Side-chain substitutions in a minibinder for UTP--glucose-1-phosphate uridylyltransferase

The target was UTP--glucose-1-phosphate uridylyltransferase, with this sequence: MTSTSARIVKAVVPVAGLGTRFLPATKATPKEMLPVVDKPAIQYVVEEAVASGISDVLMVTGRNKRPLEDHFDRNYELEAELLRKGDTDRLARVCAPTELADIHYVRQGDPRGLGHAVLCAAPHVGSEPFAVLLGDDLIDPRDPLLSRMIEVREQHGGSVVALMEVDPSQIHLYGCAVVRHDRDGDTVQVTDLVEKPAPGTAPSNYAVIGRYVLDPAVFEVLRRTEPGRGGEIQLTDALRELAHTNEGGPVHGVVFSGRRYDTGDRSDYLKATVRIAWEREDLGPEFRTWLREFMAADVLAPAH

The starting minibinder had this sequence: DDEYEYELAVIRDEEGGASIVEVRIRPRHGGRKDRILFGTAKNDDELEDAIAEANRRLARWKARDEERRRRERRQ

The two are predicted to dock like this:
Amino acid sequence: MTSTSARIVKAVVPVAGLGTRFLPATKATPKEMLPVVDKPAIQYVVEEAVASGISDVLMVTGRNKRPLEDHFDRNYELEAELLRKGDTDRLARVCAPTELADIHYVRQGDPRGLGHAVLCAAPHVGSEPFAVLLGDDLIDPRDPLLSRMIEVREQHGGSVVALMEVDPSQIHLYGCAVVRHDRDGDTVQVTDLVEKPAPGTAPSNYAVIGRYVLDPAVFEVLRRTEPGRGGEIQLTDALRELAHTNEGGPVHGVVFSGRRYDTGDRSDYLKATVRIAWEREDLGPEFRTWLREFMAADVLAPAH
Amino acid sequence: DDEYEYELAVIRDEEGGASIVEVRIRPRHGGRKDRILFGTAKNDDELEDAIAEANRRLARWKARDEERRRRERRQ
Repeated sequence: MTSTSARIVKAVVPVAGLGTRFLPATKATPKEMLPVVDKPAIQYVVEEAVASGISDVLMVTGRNKRPLEDHFDRNYELEAELLRKGDTDRLARVCAPTELADIHYVRQGDPRGLGHAVLCAAPHVGSEPFAVLLGDDLIDPRDPLLSRMIEVREQHGGSVVALMEVDPSQIHLYGCAVVRHDRDGDTVQVTDLVEKPAPGTAPSNYAVIGRYVLDPAVFEVLRRTEPGRGGEIQLTDALRELAHTNEGGPVHGVVFSGRRYDTGDRSDYLKATVRIAWEREDLGPEFRTWLREFMAADVLAPAH
Repeated sequence: DDEYEYELAVIRDEEGGASIVEVRIRPRHGGRKDRILFGTAKNDDELEDAIAEANRRLARWKARDEERRRRERRQ
């Protein structure tokens, strides 16, 4: 049995977006800091990375992301207050984000797209394989997508993208993967990628979602990738090049059928919040009762 | 360890009786940030257990890091 595969211990988390779909809430607060129940969305993302064996997280930040940085740093005033009160449960909750991982920050500078954000991580990542997690994709921990993607890289080499089969009316909103089904199960080979195809022209219904496991060869490809749609450097274009040239090994897809929420979308953000509250042991019983009554009353449309 | 320094500290509020236990893992090289493992104790009775658990967590961290560094040297 071979024992010579590199472990993936580094992740890159791009968090430079403006969050315009949540204005005015995101005027002064990064969208990744919006609470999903009682944790900000970004903490769930870092927890997913840590559960998959990652210990080193690089955030690629933009302007005005200090609240995000502070969330993972010590808050000595708050710790002292909770200690004085003897509130060790909340004290542990305040300390947990700081303990999660070794977290680093780099500024993207000019917003030049996801591919550029990933390229900013090259000095930190070096020549290691690494994960990329988008900060507004939330994956239910019972459906451990990133861990599965890491297994696929360990077994087959190359790079791995996460895919979901979506309604044909929706695929134009995503990067679209052309796949070959050459194995049983959830793993496919990616043979081509098209960023946000024109409506009605998509070559498949496999949408790329915000999890990646990348071979470091992607950095050289990104350095030569010309600006694409909107003048931005697209990670999709670099992955298409890797799939065509095989220069970092093949590109695989993991077809995900589990629970995913786009916390950058107001409707999905609400659905994630309701689902998590419903299922939590500390909140769920009372919340489920209240919600069932709320729904029953709303269906009957009480007279006023 | 020639890669890291380790420090255990107990921060307490004598009036409330509660404590934070910190295990700081300080890299010797490379400008990397300290890593901190946290424990809490509600009172002095829990404190010995919290310290013992913090040391067990440190031992597990050391074992994982040693294995990681061994694999990297073989690459």

All structures, and all judgments of whether a change strengthened, weakened or preserved binding, came from computation rather than measurement.

The first variant changed binder Leu37 to Asn and Phe38 to Gln, and predicted affinity fell. Both positions lay on the binder's third strand. Leu37 had rested against target Glu99, while Phe38 had packed among target Arg74, Cys95, Thr98 and Glu99 and made a backbone hydrogen bond to that glutamate. With polar amides in their place, no reliable complex could be modelled. The loss of hydrophobic surface was a likely cause, although the two substitutions could not be judged separately.

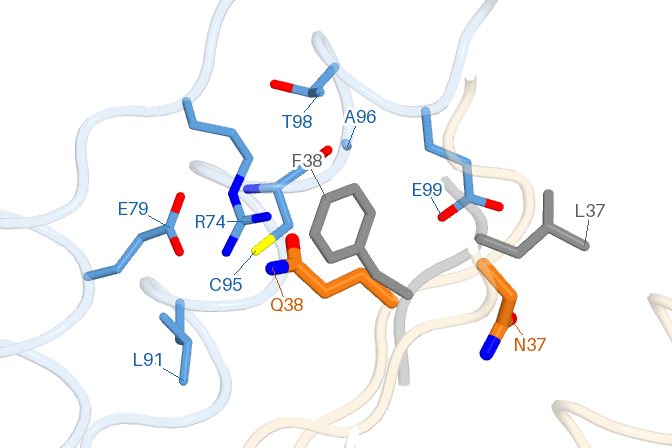
Leu37 to Asn and Phe38 to Gln are overlaid on the earlier pose near target Arg74, Cys95, Thr98 and Glu99, with old side chains gray, new ones orange and target residues blue. Dashes in these pictures mark polar contacts in a single prediction; only those that persist from model to model count as bonds in the text.

Changing binder Ile11 to Lys together with Arg35 to Gly was predicted to be damaging. Ile11, on the first strand, had only grazed target Leu83. Arg35, on the third, had hydrogen-bonded to the backbone of target Glu99 and lain against target Ala101. The variant's position on the target was uncertain. Glycine has no side chain to replace those contacts and tends to destabilize strands, but the new charge at position 11 may also have contributed.

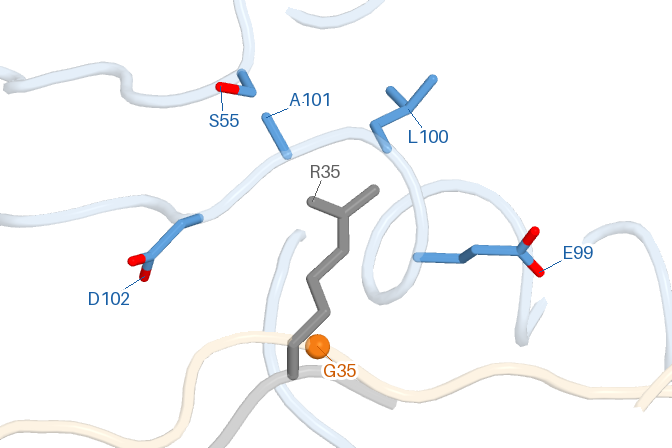
Arg35 to Gly is overlaid on the earlier pose beside target Glu99, Ala101 and Asp102.

The next variant took binder Arg24 to Trp, which lowered predicted affinity. This second-strand arginine had sat close to target Arg74, so removing its positive charge might have been expected to relieve repulsion. Instead, the model found no convincing way to place the binder. The bulky indole may have fitted poorly, but the original contacts did not explain the result.

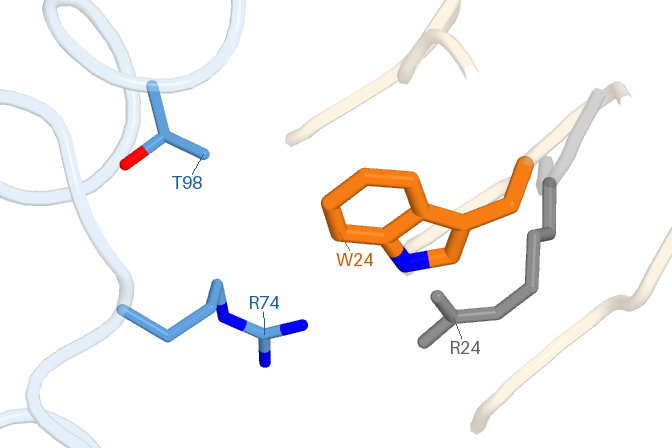
Arg24 to Trp is superimposed on the earlier pose near target Arg74 and Thr98.

With binder Ala18 changed to Lys and Lys33 to Gln, predicted affinity dropped. Ala18, on the second strand, had brushed target Leu83, Gly86 and Thr88, and Lys33, in a loop, had just reached target Ile103. No dependable bound arrangement emerged for the variant. A long, charged lysine may have been hard to accommodate where a methyl group had sat, though neither substitution was tested alone.

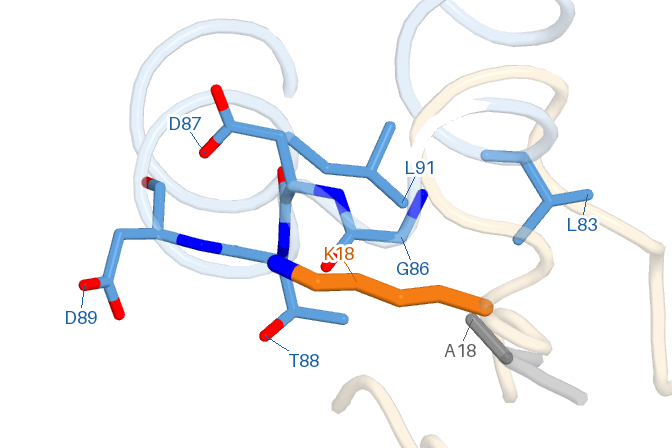
Ala18 to Lys is overlaid on the earlier pose near target Leu83, Gly86 and Thr88.

The single substitution of binder Phe38 to Asp was predicted to be damaging. It removed the ring that had packed against target Arg74, Cys95, Thr98 and Glu99, and left the binding geometry unresolved. Aspartate is small, costly to strip of water and of the same charge as target Glu99. Any attraction to target Arg74 apparently could not compensate, which suggested that this patch favored a large nonpolar group. The starting design remained the running best.

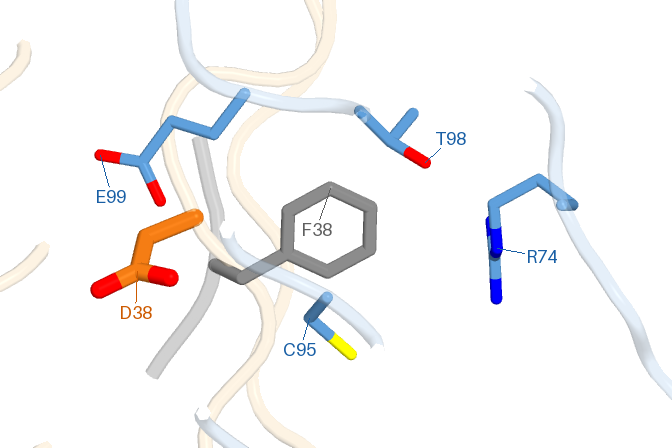
Phe38 to Asp is superimposed on the earlier pose among target Arg74, Cys95, Thr98 and Glu99.

When binder Gly16 was changed to Ser, predicted affinity rose sharply. The glycine, in a loop, had made no lasting contact with the target, whereas the serine formed a hydrogen bond to the backbone of target Leu83. Serine offers a hydroxyl with little added bulk and is less flexible than glycine, so it may have both anchored and steadied the loop. This variant became the running best, and Ser16 was carried forward.

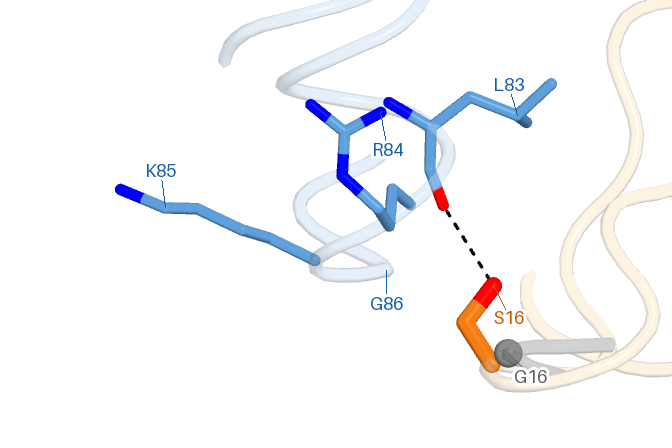
Gly16 to Ser is shown beside target Leu83, Arg84, Lys85 and Gly86.

Changing binder Thr40 to Ile was predicted to be tolerated, with affinity about level. At this third-strand position, both side chains packed against target Thr88, Leu91 and Ala92. Elsewhere, binder Arg57 gained packing against target Glu99. Threonine and isoleucine both branch at the beta carbon and suit strands, and here the more hydrophobic one covered the same patch without a clear benefit. The running best kept its threonine.

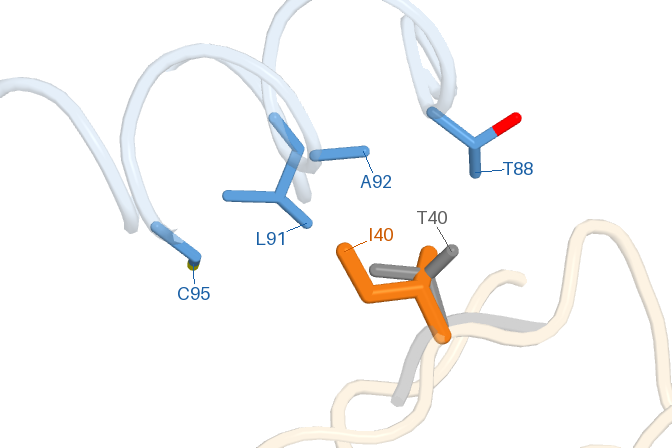
Thr40 to Ile is shown against target Thr88, Leu91, Ala92 and Cys95.

A variant combining binder Ile36 to Tyr with Thr40 to Ile was predicted to be advantageous. Ile36, on the third strand, had made only glancing contact with target Arg74 and Glu99. The tyrosine packed against target Arg74 and Thr98 and hydrogen-bonded to target Tyr76, while binder Ile40 met the same residues as the threonine had. An aromatic ring with a polar tip suits such a mixed surface. Because Thr40 to Ile alone had changed little, the gain probably depended on Tyr36, by itself or together with Ile40.

Other contacts shifted too. Binder Arg57 settled against target Glu99, and binder Arg71 against target Val9. Binder Glu22 and Arg24 no longer sat close to the like charges of target Glu79 and Arg74, respectively, while binder Lys33 lost a hydrogen bond to the backbone of target Ile103. Both substitutions entered the running best.

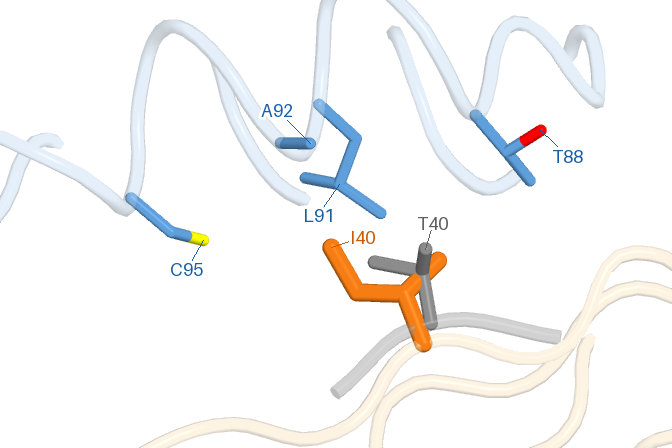
Thr40 to Ile, one substitution of the pair, is shown with target Thr88, Leu91 and Ala92.

Next, binder Arg57 was changed to Lys and Gln75 to Arg, and predicted affinity rose. On the helix, Lys57 preserved the arginine's packing and salt bridge with target Glu99. At the binder's C-terminus, Gln75 had skimmed target Ser127 and Glu128, whereas Arg75 found no steady partner. Nearby, however, binder Arg71 gained a salt bridge to target Glu128. That indirect change may have explained the improvement, but it could not be assigned to either substitution. Both were carried forward in the new running best.

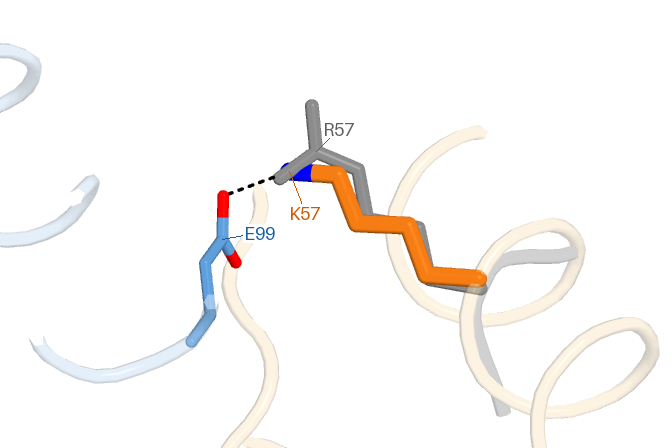
Arg57 to Lys is shown next to target Glu99.

Substituting binder Glu22 to Gln left predicted affinity essentially unchanged. The second-strand glutamate had formed a salt bridge with target Arg74, and the glutamine made a hydrogen bond to the same residue. A neutral polar group of similar length thus appeared to serve about as well as a charged one. The substitution was not retained.

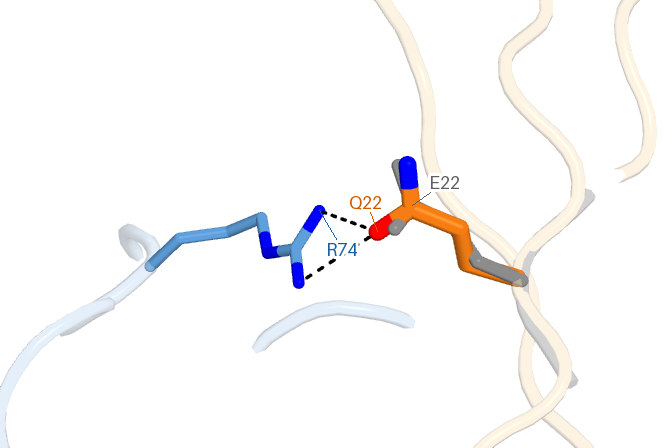
Glu22 to Gln is shown with target Arg74.

Binder Asp13 to Asn, paired with Pro27 to Arg, was predicted to be tolerated. On the first strand, Asn13 lay against target Leu83 and Arg84 just as the similarly shaped aspartate had. Position 27, on the second strand, had no persistent target contact in either form. Salt bridges appeared between binder Glu15 and target Arg84 and between binder Lys33 and target Asp73, but they brought no net gain, and the running best stood.

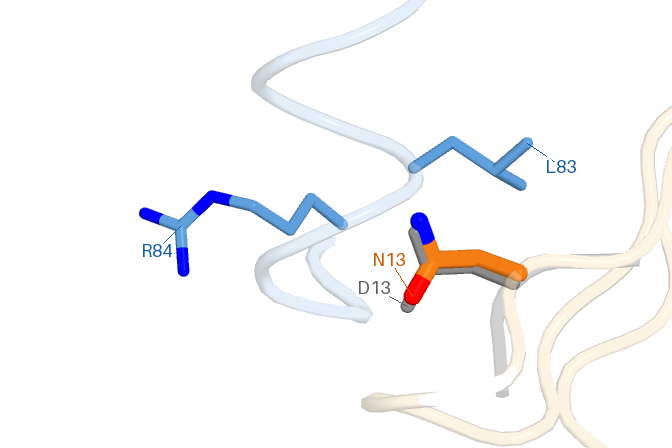
Asp13 to Asn is shown beside target Leu83 and Arg84.

After binder Lys42 was changed to Arg and the binder's own Arg74 to Gly, predicted affinity held steady. At loop position 42, arginine leaned on target Thr88 as lysine had, a conservative exchange of long, positive side chains. Binder position 74, near the chain end, engaged the target neither before nor after. Neither substitution was kept.

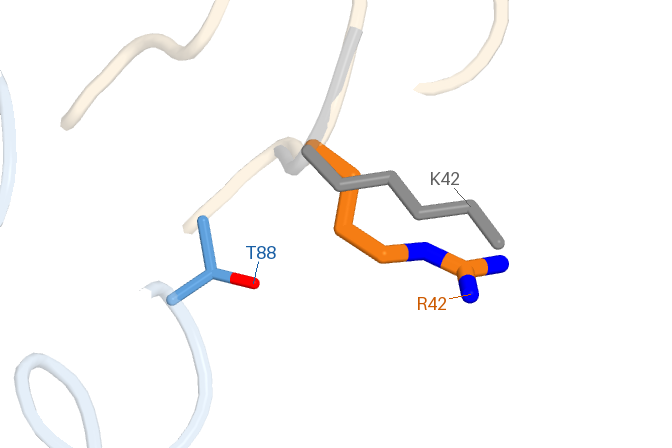
Lys42 to Arg is shown against target Thr88.

Changing binder Ile51 to Lys had little effect on predicted affinity. Neither residue at this helical position made sustained contact with the target, which probably explained why so different a side chain was tolerated. Binder Glu15 again gained a salt bridge to target Arg84 without an evident benefit. The running best was unchanged.

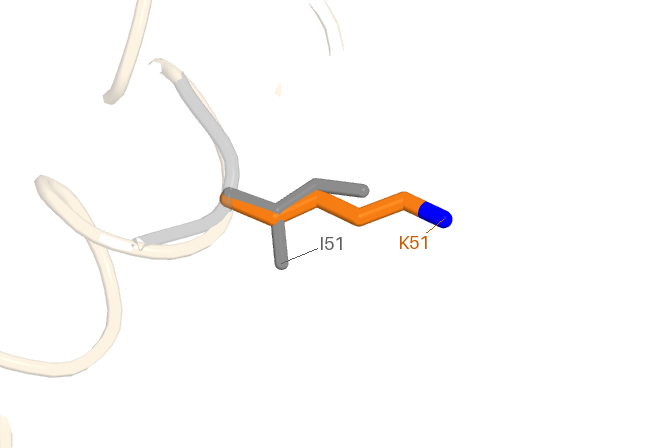
Ile51 to Lys is shown with no target residue near enough to be drawn.

The combination of binder Phe38 to Lys and Lys57 to Tyr was predicted to be severely damaging. It replaced both the ring seated among target Arg74, Cys95, Thr98 and Glu99 and the positive charge that had paired with that glutamate. No trustworthy complex was obtained. Lysine at position 38 could also have been repelled by target Arg74. The result agreed with the other losses of Phe38, but its size could not be attributed to that position alone, and the variant was set aside.

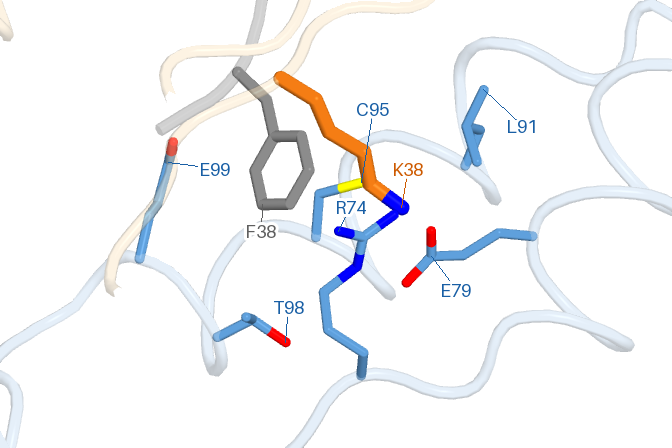
Phe38 to Lys is overlaid on the earlier pose near target Arg74, Cys95, Thr98 and Glu99.

Changing binder Glu22 to Met and Lys57 to Ala reduced predicted affinity. Their salt bridges, to target Arg74 and Glu99 respectively, gave way to faint contacts, and binder Phe38 lost its backbone hydrogen bond to target Glu99. Binder Lys33 gained a salt bridge to target Asp73 and binder Leu37 packed against target Glu99, but these did not make up the difference. Nonpolar side chains probably served the charged target residues poorly, although the share of each substitution was unknown. Neither was carried forward.

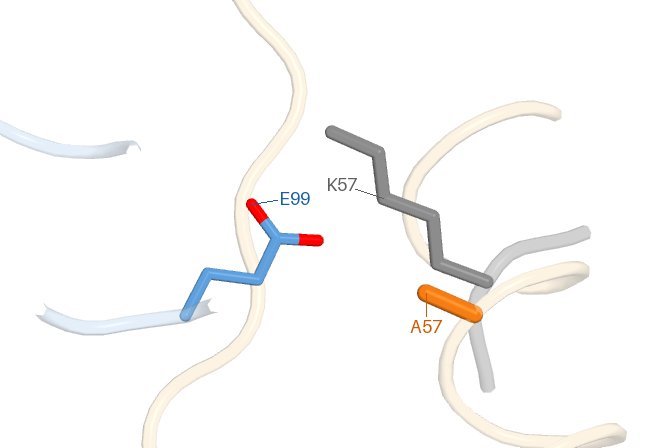
Lys57 to Ala is shown with target Glu99.

Binder Leu37 to His was predicted to be tolerated. In the running best, the leucine had only lightly touched target Glu99. Histidine formed a hydrogen bond to that residue, but binder Arg35 lost its hydrogen bond to the same glutamate's backbone. The gain and loss may have cancelled, and the leucine stayed.

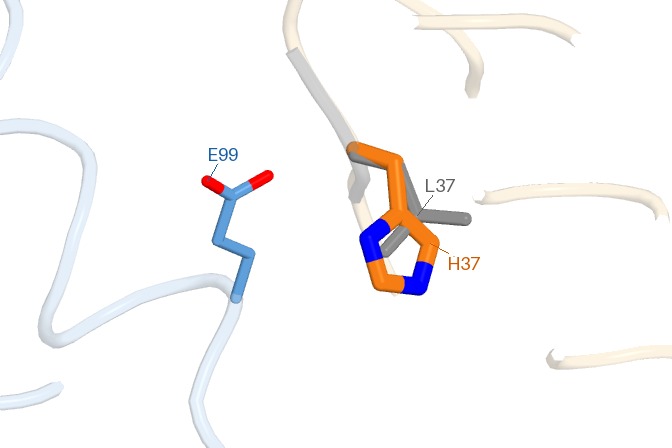
Leu37 to His is shown beside target Glu99.

With binder Asp13 changed to Pro and Ala41 to Gly, predicted affinity fell. Pro13 still packed against target Leu83 and Arg84, and Gly41, like the alanine, grazed target Thr88. Binder Ile11 and Glu15 even gained packing against target Leu83 and Arg84, respectively, so the contacts did not account for the decline. Both substitutions lay in strands, where proline removes a backbone hydrogen-bond donor and glycine adds flexibility, so the fold may have suffered. The running best remained as it was.

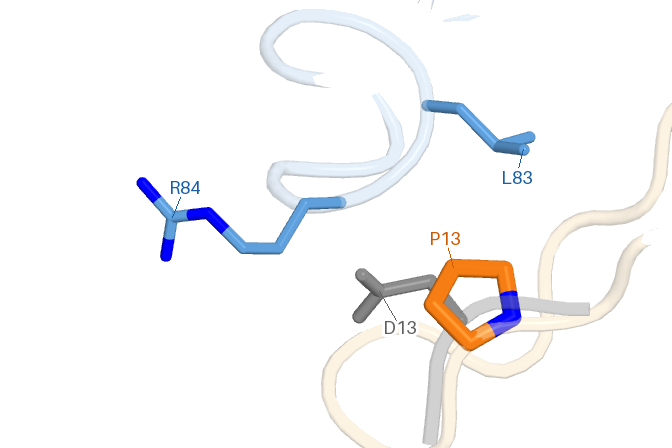
Asp13 to Pro is shown against target Leu83 and Arg84.

The best design overall carried Gly16 to Ser, Ile36 to Tyr, Thr40 to Ile, Arg57 to Lys and Gln75 to Arg. It was predicted to bind far better than the start, and its interface was modelled with confidence. Its sequence was: DDEYEYELAVIRDEESGASIVEVRIRPRHGGRKDRYLFGIAKNDDELEDAIAEANRKLARWKARDEERRRRERRR

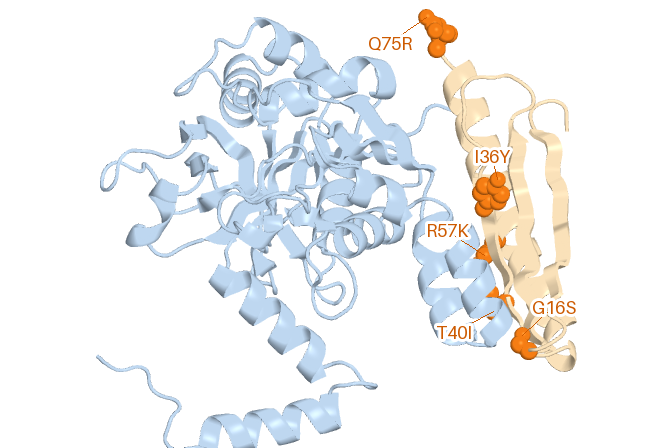
The whole final complex is shown with the target pale blue, the binder pale orange and the side chains that differ from the start as orange spheres.

Taken together, the predictions favored an interface built around the binder's third strand. They favored phenylalanine at position 38, against target Arg74, Cys95, Thr98 and Glu99, and tyrosine at 36, whose packing on target Arg74 persisted in the final model although its hydrogen bond did not. Binder Arg35 lay along target Glu99, Ala101 and Asp102, forming a salt bridge with the aspartate, and either threonine or isoleucine at 40 covered target Thr88, Leu91 and Ala92. Beyond that strand, the predictions favored serine at 16 to reach the backbone of target Leu83, glutamate or glutamine at 22 to meet target Arg74, and a positive side chain at 57 to pair with target Glu99. Binder Arg71 added a salt bridge to target Glu128.

The predictions disfavored polar or charged replacements for binder Phe38, and tryptophan at position 24. On the less certain evidence of paired substitutions, they also argued against nonpolar residues at 22 and 57 together, lysine at 11 or 18, and glycine or proline introduced into the strands. Extra salt bridges and hydrogen bonds did not always raise predicted affinity, so each was best judged alongside the contacts it preserved or displaced.